User: The target is 8-oxo-dGTP diphosphatase from Thermoplasmata.

Target sequence: MVEVSAGIIIHDSKILCFQKGVVKHPYLSNKWEFPGGKAEKGEDPKDTIIRELSEELRMDISHQKIEFLCDTEYDYPDFHLLMHSFLIFVNDPQFTLTEHISSKWCTVEELNEIDWAEADKAVVKAIEEYYA

Starting minibinder: VADGLLSATELFAALRELRRARGVTSLVYSPEEKEIYEAYDRARREVDTEEGYERARRRVRELIERFGGSDLVPILRDLLESIDAAWRAQQ

The predicted pose of the binder on its target:
């Protein structure tokens, strides 16, 4: 089991979506995802997402509103994923891409137009449910 | 991680098991379930001082009282016991 945290960055009711580049697993290459990653030893999921967004986006969310949204699971061919997803309401939308190749601010309705990695599709549905 | 305190992994596993047992199909955690995570998150940051420990205990006790007959209460009791254990481990 691979346990990760993901962050759903929200500013002015829009959601920031990110595209991966070419990666080891072909089913993830060039797919869109919410940023995040695996916990370091002893790291709580909330602390994981704070660290990952600093690393991946140069975004400091330590003083922002962070709300737990959902747990989701997915069976990829090579591993089982458990993902803890957090809503992150940011006052300052500025960021720097350090790992992802593209980004897009989307309305909730526009999320259905994005070519999501399979595991992230459940998170999109959770977002839609949250805003319903 | 504080000795004796539930891990996030253990807390989320307990919540997922309860949701399965209830037949919950919603992806989004309920306000009550989110309050439990928030109480846990505050506790892990606070149990290193006497004032923080007392606040963490009080918050969880208030949730237990408010949630009354809910089947979330056993999870809250486990959390409360782990807060006490974590504080004792630091003494």
């Amino acid at each position: 089991m691979v346990e990760v945290s993901a962050g759903i960055i929200i500013h002015d009711s829009k959601i920031l979506c990110f595209q991966k580049g070419v990666v080891k697993h072909p089913y993830l290459s060039n797919k869109w995802e919410f940023p995040g990653g695996k916990a370091e030893k002893g790291e709580d999921p909330k602390d994981t997402i704070i660290r990952e967004l600093s690393e991946e986006l140069r975004m400091d969310i330590s003083h922002q509103k962070i709300e737990f949204l959902c747990d989701t699971e997915y069976d990829y061919p090579d591993f089982h994923l458990l993902m803890h997803s957090f809503l992150i309401f940011v006052n300052d939308p500025q960021f720097t891409l350090t790992e992802h190749i593209s980004s897009k601010w989307c309305t909730v309705e526009e999320l259905n137009e994005i070519d999501w990695a399979e595991a992230d599709k459940a998170v999109v549905k959770a977002i839609e449910e949250y805003y319903a | 991680v504080a000795d004796g305190l539930l891990s996030a992994t253990e807390l989320f596993a307990a919540l997922r098991e309860l949701r399965r047992a209830r037949g919950v199909t919603s992806l989004v955690y309920s306000p009550e379930e989110k309050e439990i995570y928030e109480a846990y998150d505050r506790a892990r940051r606070e149990v290193d001082t006497e004032e923080g420990y007392e606040r963490a205990r009080r918050r969880v006790r208030e949730l237990i009282e408010r949630f009354g007959g809910s089947d979330l209460v056993p999870i809250l009791r486990d959390l409360l016991e782990s807060i006490d254990a974590a504080w004792r481990a630091q003494q």

Model: All structures and binding effects here are computed predictions, not experimental measurements.

User: What does Y40R do to the binder?

Model: Y40R is favored by the calculation and becomes the current lead. On the binder's second helix, Y40 hydrogen-bonds to target D44, whereas R40 forms a salt bridge with it. Pairing opposite charges probably outweighs the loss of binder Y37's hydrogen bond to the same aspartate.

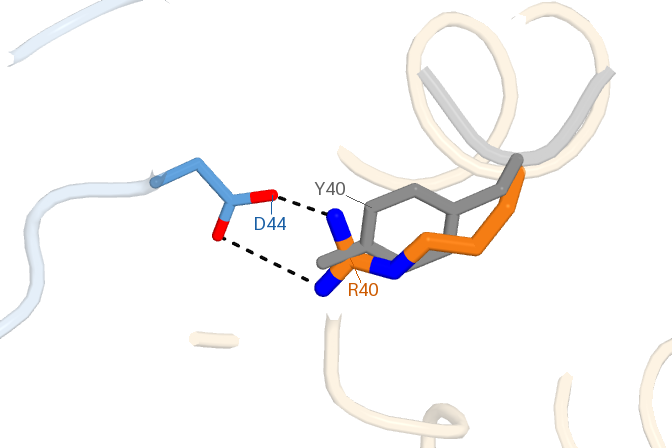
Y40R beside target D44, with the old side chain gray, the new one orange and target residues blue. The close-ups each come from a single predicted structure, whose polar contacts are dashed; the text counts only contacts that most of the models share.

User: What about Y29H, in a binder loop?

Model: The modelled interaction gets weaker. Both residues make a backbone hydrogen bond with target L69 and lie against F68 and C70, but the smaller histidine no longer reaches D71, which may explain the decline.

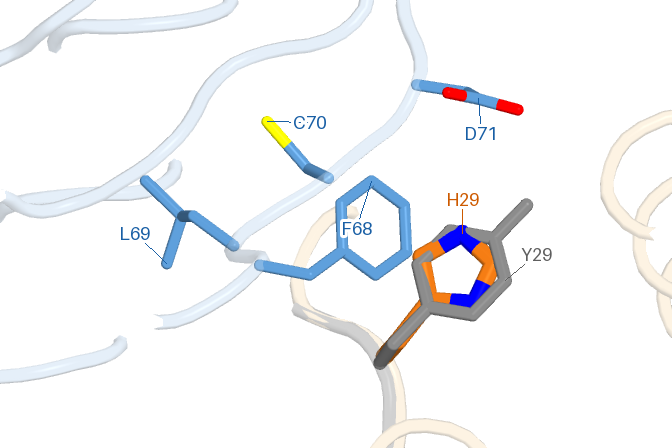
Y29H with target F68, L69, C70 and D71.

User: And E38P, in the second helix?

Model: E38P is computed to be unfavorable. It removes a salt bridge with target K46, and binder Y37 loses its packing against target F68. Proline also lacks a backbone NH, so it may distort the helix.

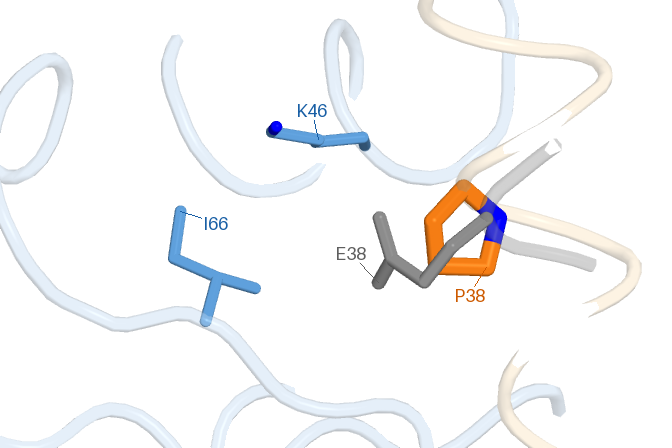
E38P with target K46 and I66.

User: How do V1G, S26G and L27E fare together?

Model: This mutant is expected to reduce affinity. Binder V1 only grazes the target, but S26G removes a hydrogen bond to target E129. L27 rests on target K125 and A126 and bonds to E129 through its backbone, while E27 touches only A122. The loosened loop is a plausible cause, though no edit is tested alone.

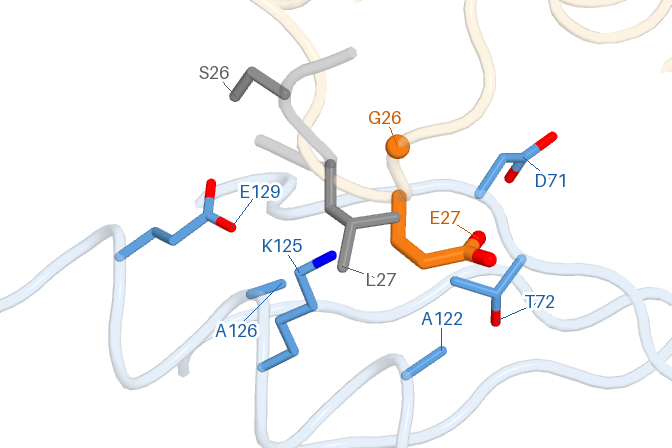
L27E and S26G with target A122, K125, A126 and E129.

User: What happens with T9A, R40Y and S70T?

Model: The calculation strongly disfavors them. On the binder's first helix, T9A gives up a hydrogen bond to target E3. R40Y trades the salt bridge with target D44 back for a hydrogen bond and packing, and binder position 70 has no stable contact either way. Undoing a favorable edit probably contributes, but may not explain the whole drop.

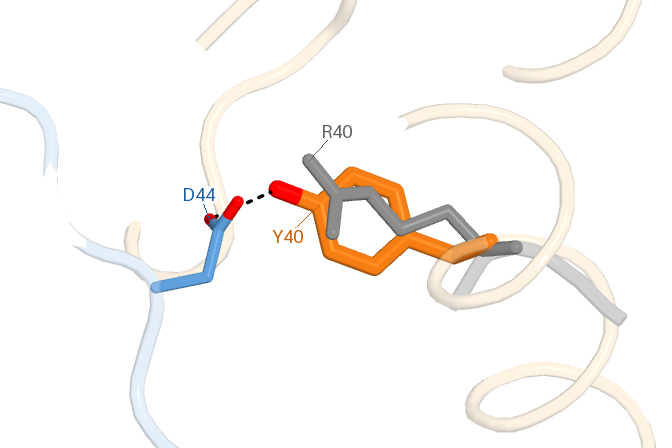
R40Y beside target D44.

User: And A8V, K34R and D41H?

Model: Together they weaken the modelled interaction. V8 still sits on target P45, and R34 keeps the salt bridge with target E67 while also reaching Y130 and the F68 backbone. H41 hydrogen-bonds to target D44 but gives up the salt bridge with K46. Binder F12 and R16 also lose packing against target P45 and L82, respectively, so the losses may outweigh the gains.

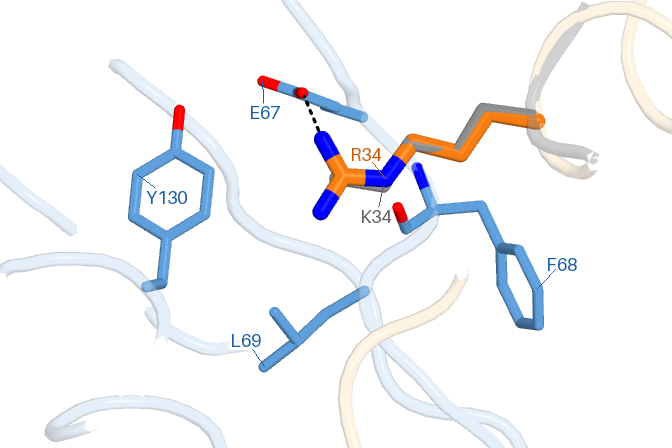
K34R with target E67, F68, L69 and Y130.

User: What about I36V, S70T and L76A?

Model: This mutant is computed to be highly unfavorable, and the binder adopts a different pose. None of these positions holds a lasting target contact before or after. Shrinking I36 and L76 might disturb the binder's own helix packing, but the interface contacts offer no explanation.

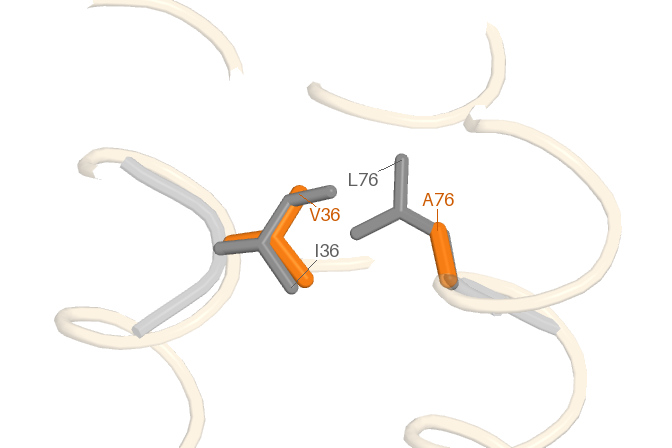
I36V and L76A, with the old binder laid onto the new pose and no target residue close enough to draw.

User: How about V28K, R40W and R44A?

Model: The modelled interaction gets much weaker. Binder V28 nestles among target L69, A126, E129 and Y130, while K28 contacts only E129. R40W and R44A remove the salt bridges to target D44 and D47. Both nonpolar packing and charge pairing suffer, and their shares cannot be separated.

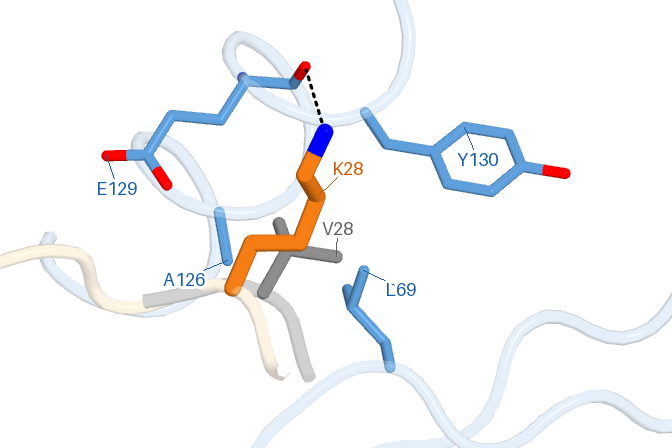
V28K with target L69, A126, E129 and Y130.

User: What do L27A, D41F and D78E do?

Model: They are disfavored by the calculation. A27 keeps contact with target A126 but loses K125 and the backbone bond to E129. F41 lies against target D44 and K46 but cannot form a salt bridge, and binder position 78 stays off the interface. Binder Y37 also slips off target F68. Any of these losses could matter.

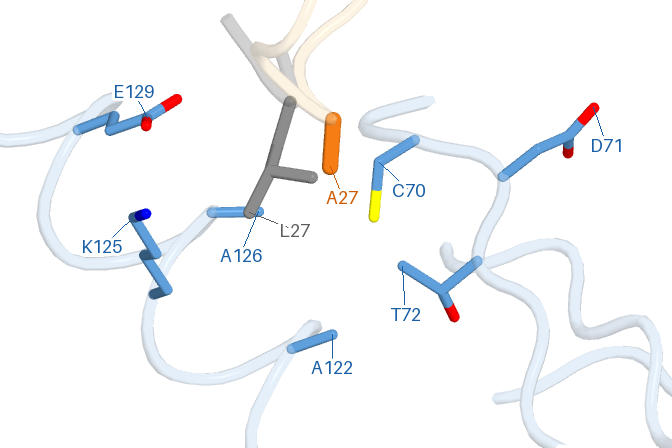
L27A with target A122, K125, A126 and E129.

User: And V28I alone?

Model: Predicted affinity is essentially unchanged, so the edit is not kept. Isoleucine packs against target L69, A126 and E129 as valine does, though not Y130. The extra carbon seems to buy nothing.

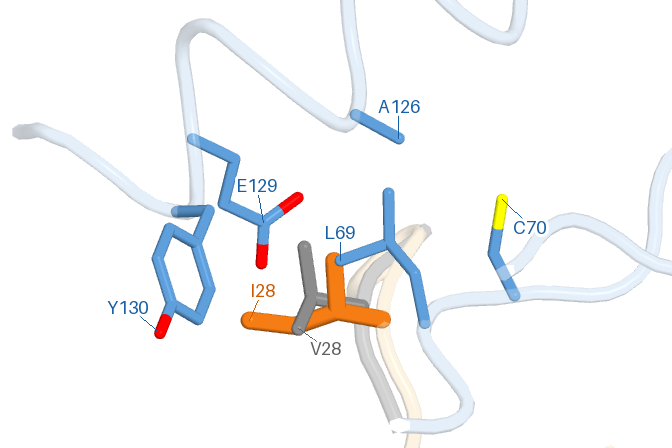
V28I with target L69, A126, E129 and Y130.

User: What about L27Q?

Model: L27Q is expected to reduce affinity. Glutamine preserves the contacts with target K125 and A126 and the backbone bond to E129, and even adds packing on E129. The contacts alone don't explain the result, but alanine and the hydrocarbon part of lysine may prefer a nonpolar partner.

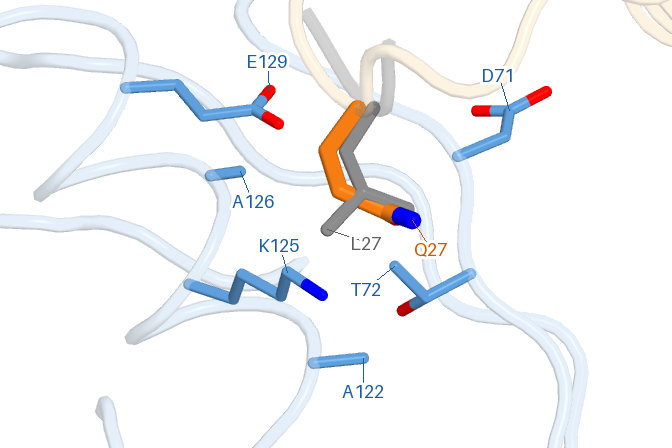
L27Q with target A122, K125, A126 and E129.

User: And V28A?

Model: V28A is strongly favored by the calculation and becomes the current lead, retaining R40. Of valine's packing partners, alanine keeps only target A126, but its backbone now hydrogen-bonds to E129. Binder S26 loses its bond to E129, while binder L27 gains target A122 and binder K34 packs against target E67. The smaller side chain may let the loop settle into a better fit.

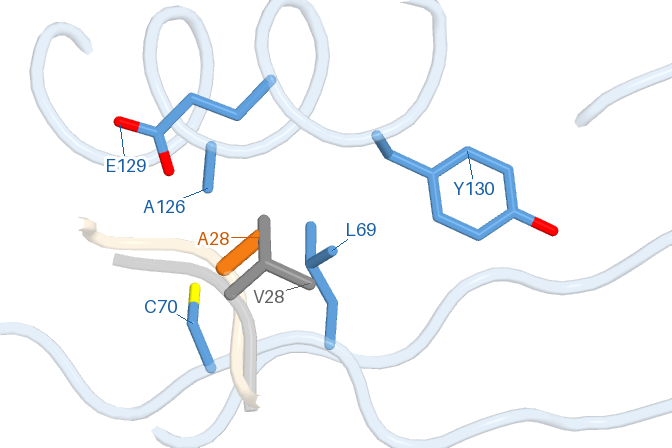
V28A with target L69, A126, E129 and Y130.

User: What happens with A8S, A28S and Y29R?

Model: The modelled interaction weakens sharply, and the pose shifts. S8 still touches target P45, but S28 loses both A126 and the bond to E129. R29 retains only target F68, giving up C70, D71 and the backbone pairing with L69. Binder F12 also leaves target P45 and F68. Losing the loop's backbone anchors may be what moves the binder.

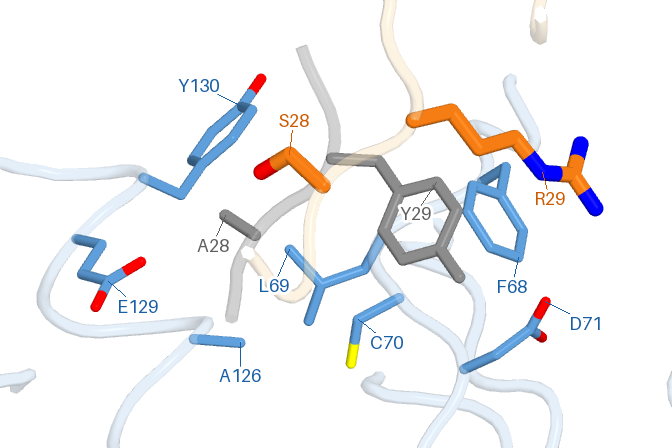
Y29R and A28S with target F68, L69, D71, A126 and E129.

User: How does Y37F fare?

Model: It is computed to be roughly neutral, and Y37 stays. Either ring packs against target F68 and F86, which suggests that the hydroxyl contributes little in the current lead.

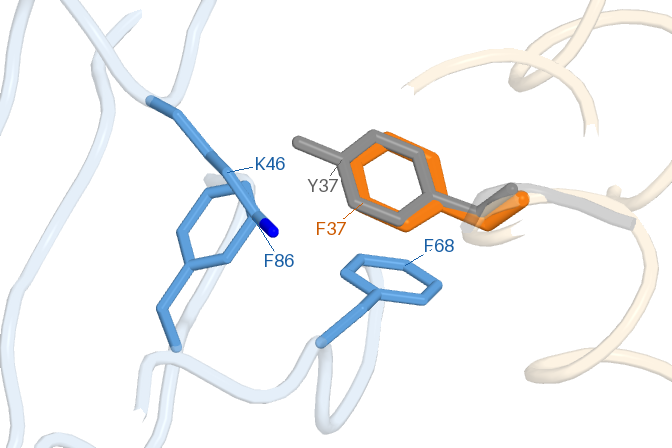
Y37F with target K46, F68 and F86.

User: What about F12Y, Y29S and D41Y?

Model: This mutant is expected to enhance affinity, and it becomes the current lead. Y12 leaves target P45, F68 and H84, stays on D71, and gains L82 and a hydrogen bond to E73. Binder R16 switches its salt bridge from target D71 to E73. S29 keeps the backbone pairing with target L69, and its hydroxyl bonds to the backbone of F68 and L69. Y41 gives up the salt bridge with target K46, but removes a negative charge near D44, packs along D44, K46 and D47, and hydrogen-bonds to D47. Each edit could help, but none can be credited alone.

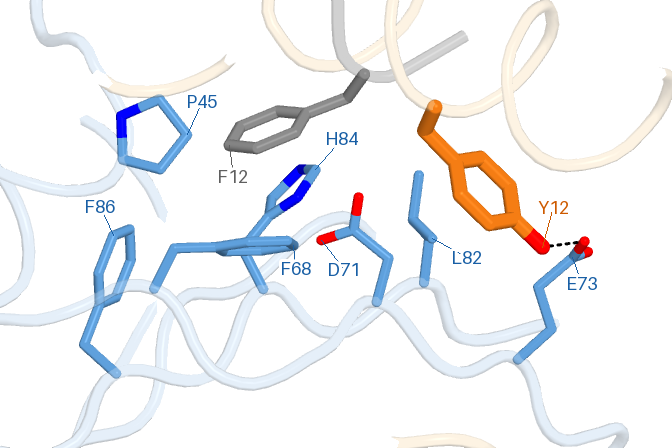
F12Y with target P45, F68, D71, E73, L82 and H84.

User: And T25V?

Model: The modelled interaction stays about the same, so the edit is not carried forward. Neither side chain at this binder loop position makes a persistent target contact.

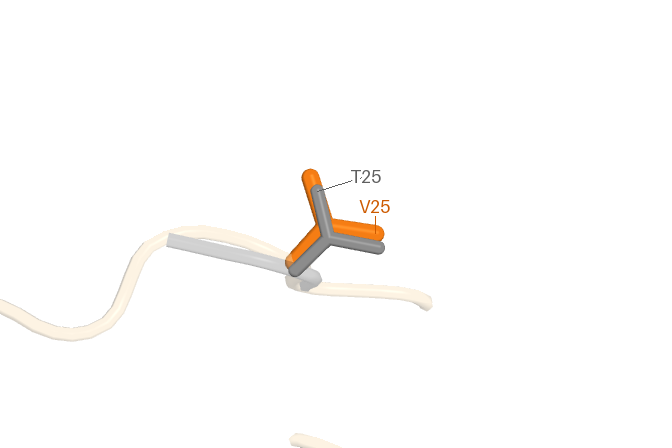
T25V, with no target residue close enough to draw.

User: What do S26N, A28R and K34Y do?

Model: They are computed to be very unfavorable. Binder position 26 only brushes target E129 either way. R28 keeps the backbone bond to E129, but packs on E129 and Y130 instead of A126. Y34 lies against target E67 and F68, losing lysine's salt bridge to E67 and hydrogen bond to the F68 backbone. Binder S29 also loses its bond to that backbone. Crowding in the loop and the lost charge pair are both plausible causes.

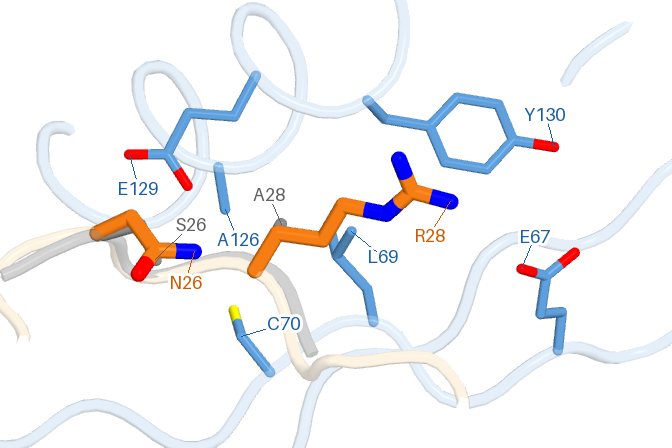
A28R and S26N with target L69, A126, E129 and Y130.

User: Which design comes out best, and what does this target want from a binder?

Model: The best design carries F12Y, V28A, Y29S, Y40R and D41Y. It is strongly favored over the start by the calculation, and its predicted interface is confident.

Final sequence: VADGLLSATELYAALRELRRARGVTSLASSPEEKEIYEARYRARREVDTEEGYERARRRVRELIERFGGSDLVPILRDLLESIDAAWRAQQ

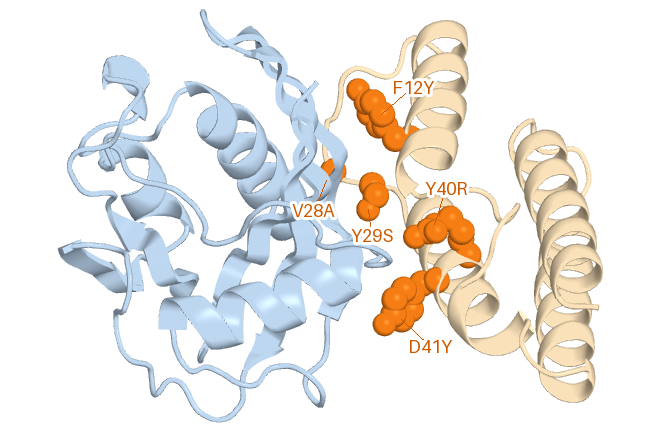
The final complex, with the target pale blue, the binder pale orange and side chains that differ from the start as orange spheres.

In the binder's loop, the predictions favor nonpolar leucine at 27, against target A122, K125 and A126, and alanine at 28 over valine or isoleucine. The backbone of both positions bonds to target E129, while that of 29 pairs with target L69. Serine at 29 is supported only as part of a combination.

Along the second helix, they favor complementary charges: binder K34 with target E67, E38 with K46, R40 with D44, and R45 with D47. The evidence is most direct for R40. Position 37 accepts tyrosine or phenylalanine against target F68, and binder Y41 and R44 lie against target D44. On the first helix, binder A8 rests on target P45, T9 bonds to E3, and Y12 and R16 engage E73.

The predictions argue against glutamine at 27, histidine at 29 and proline at 38. With less certainty, since the edits come in groups, they also argue against polar or long charged residues at 28, removing the basic side chains at 34 and 44, and trimming the binder's I36 and L76.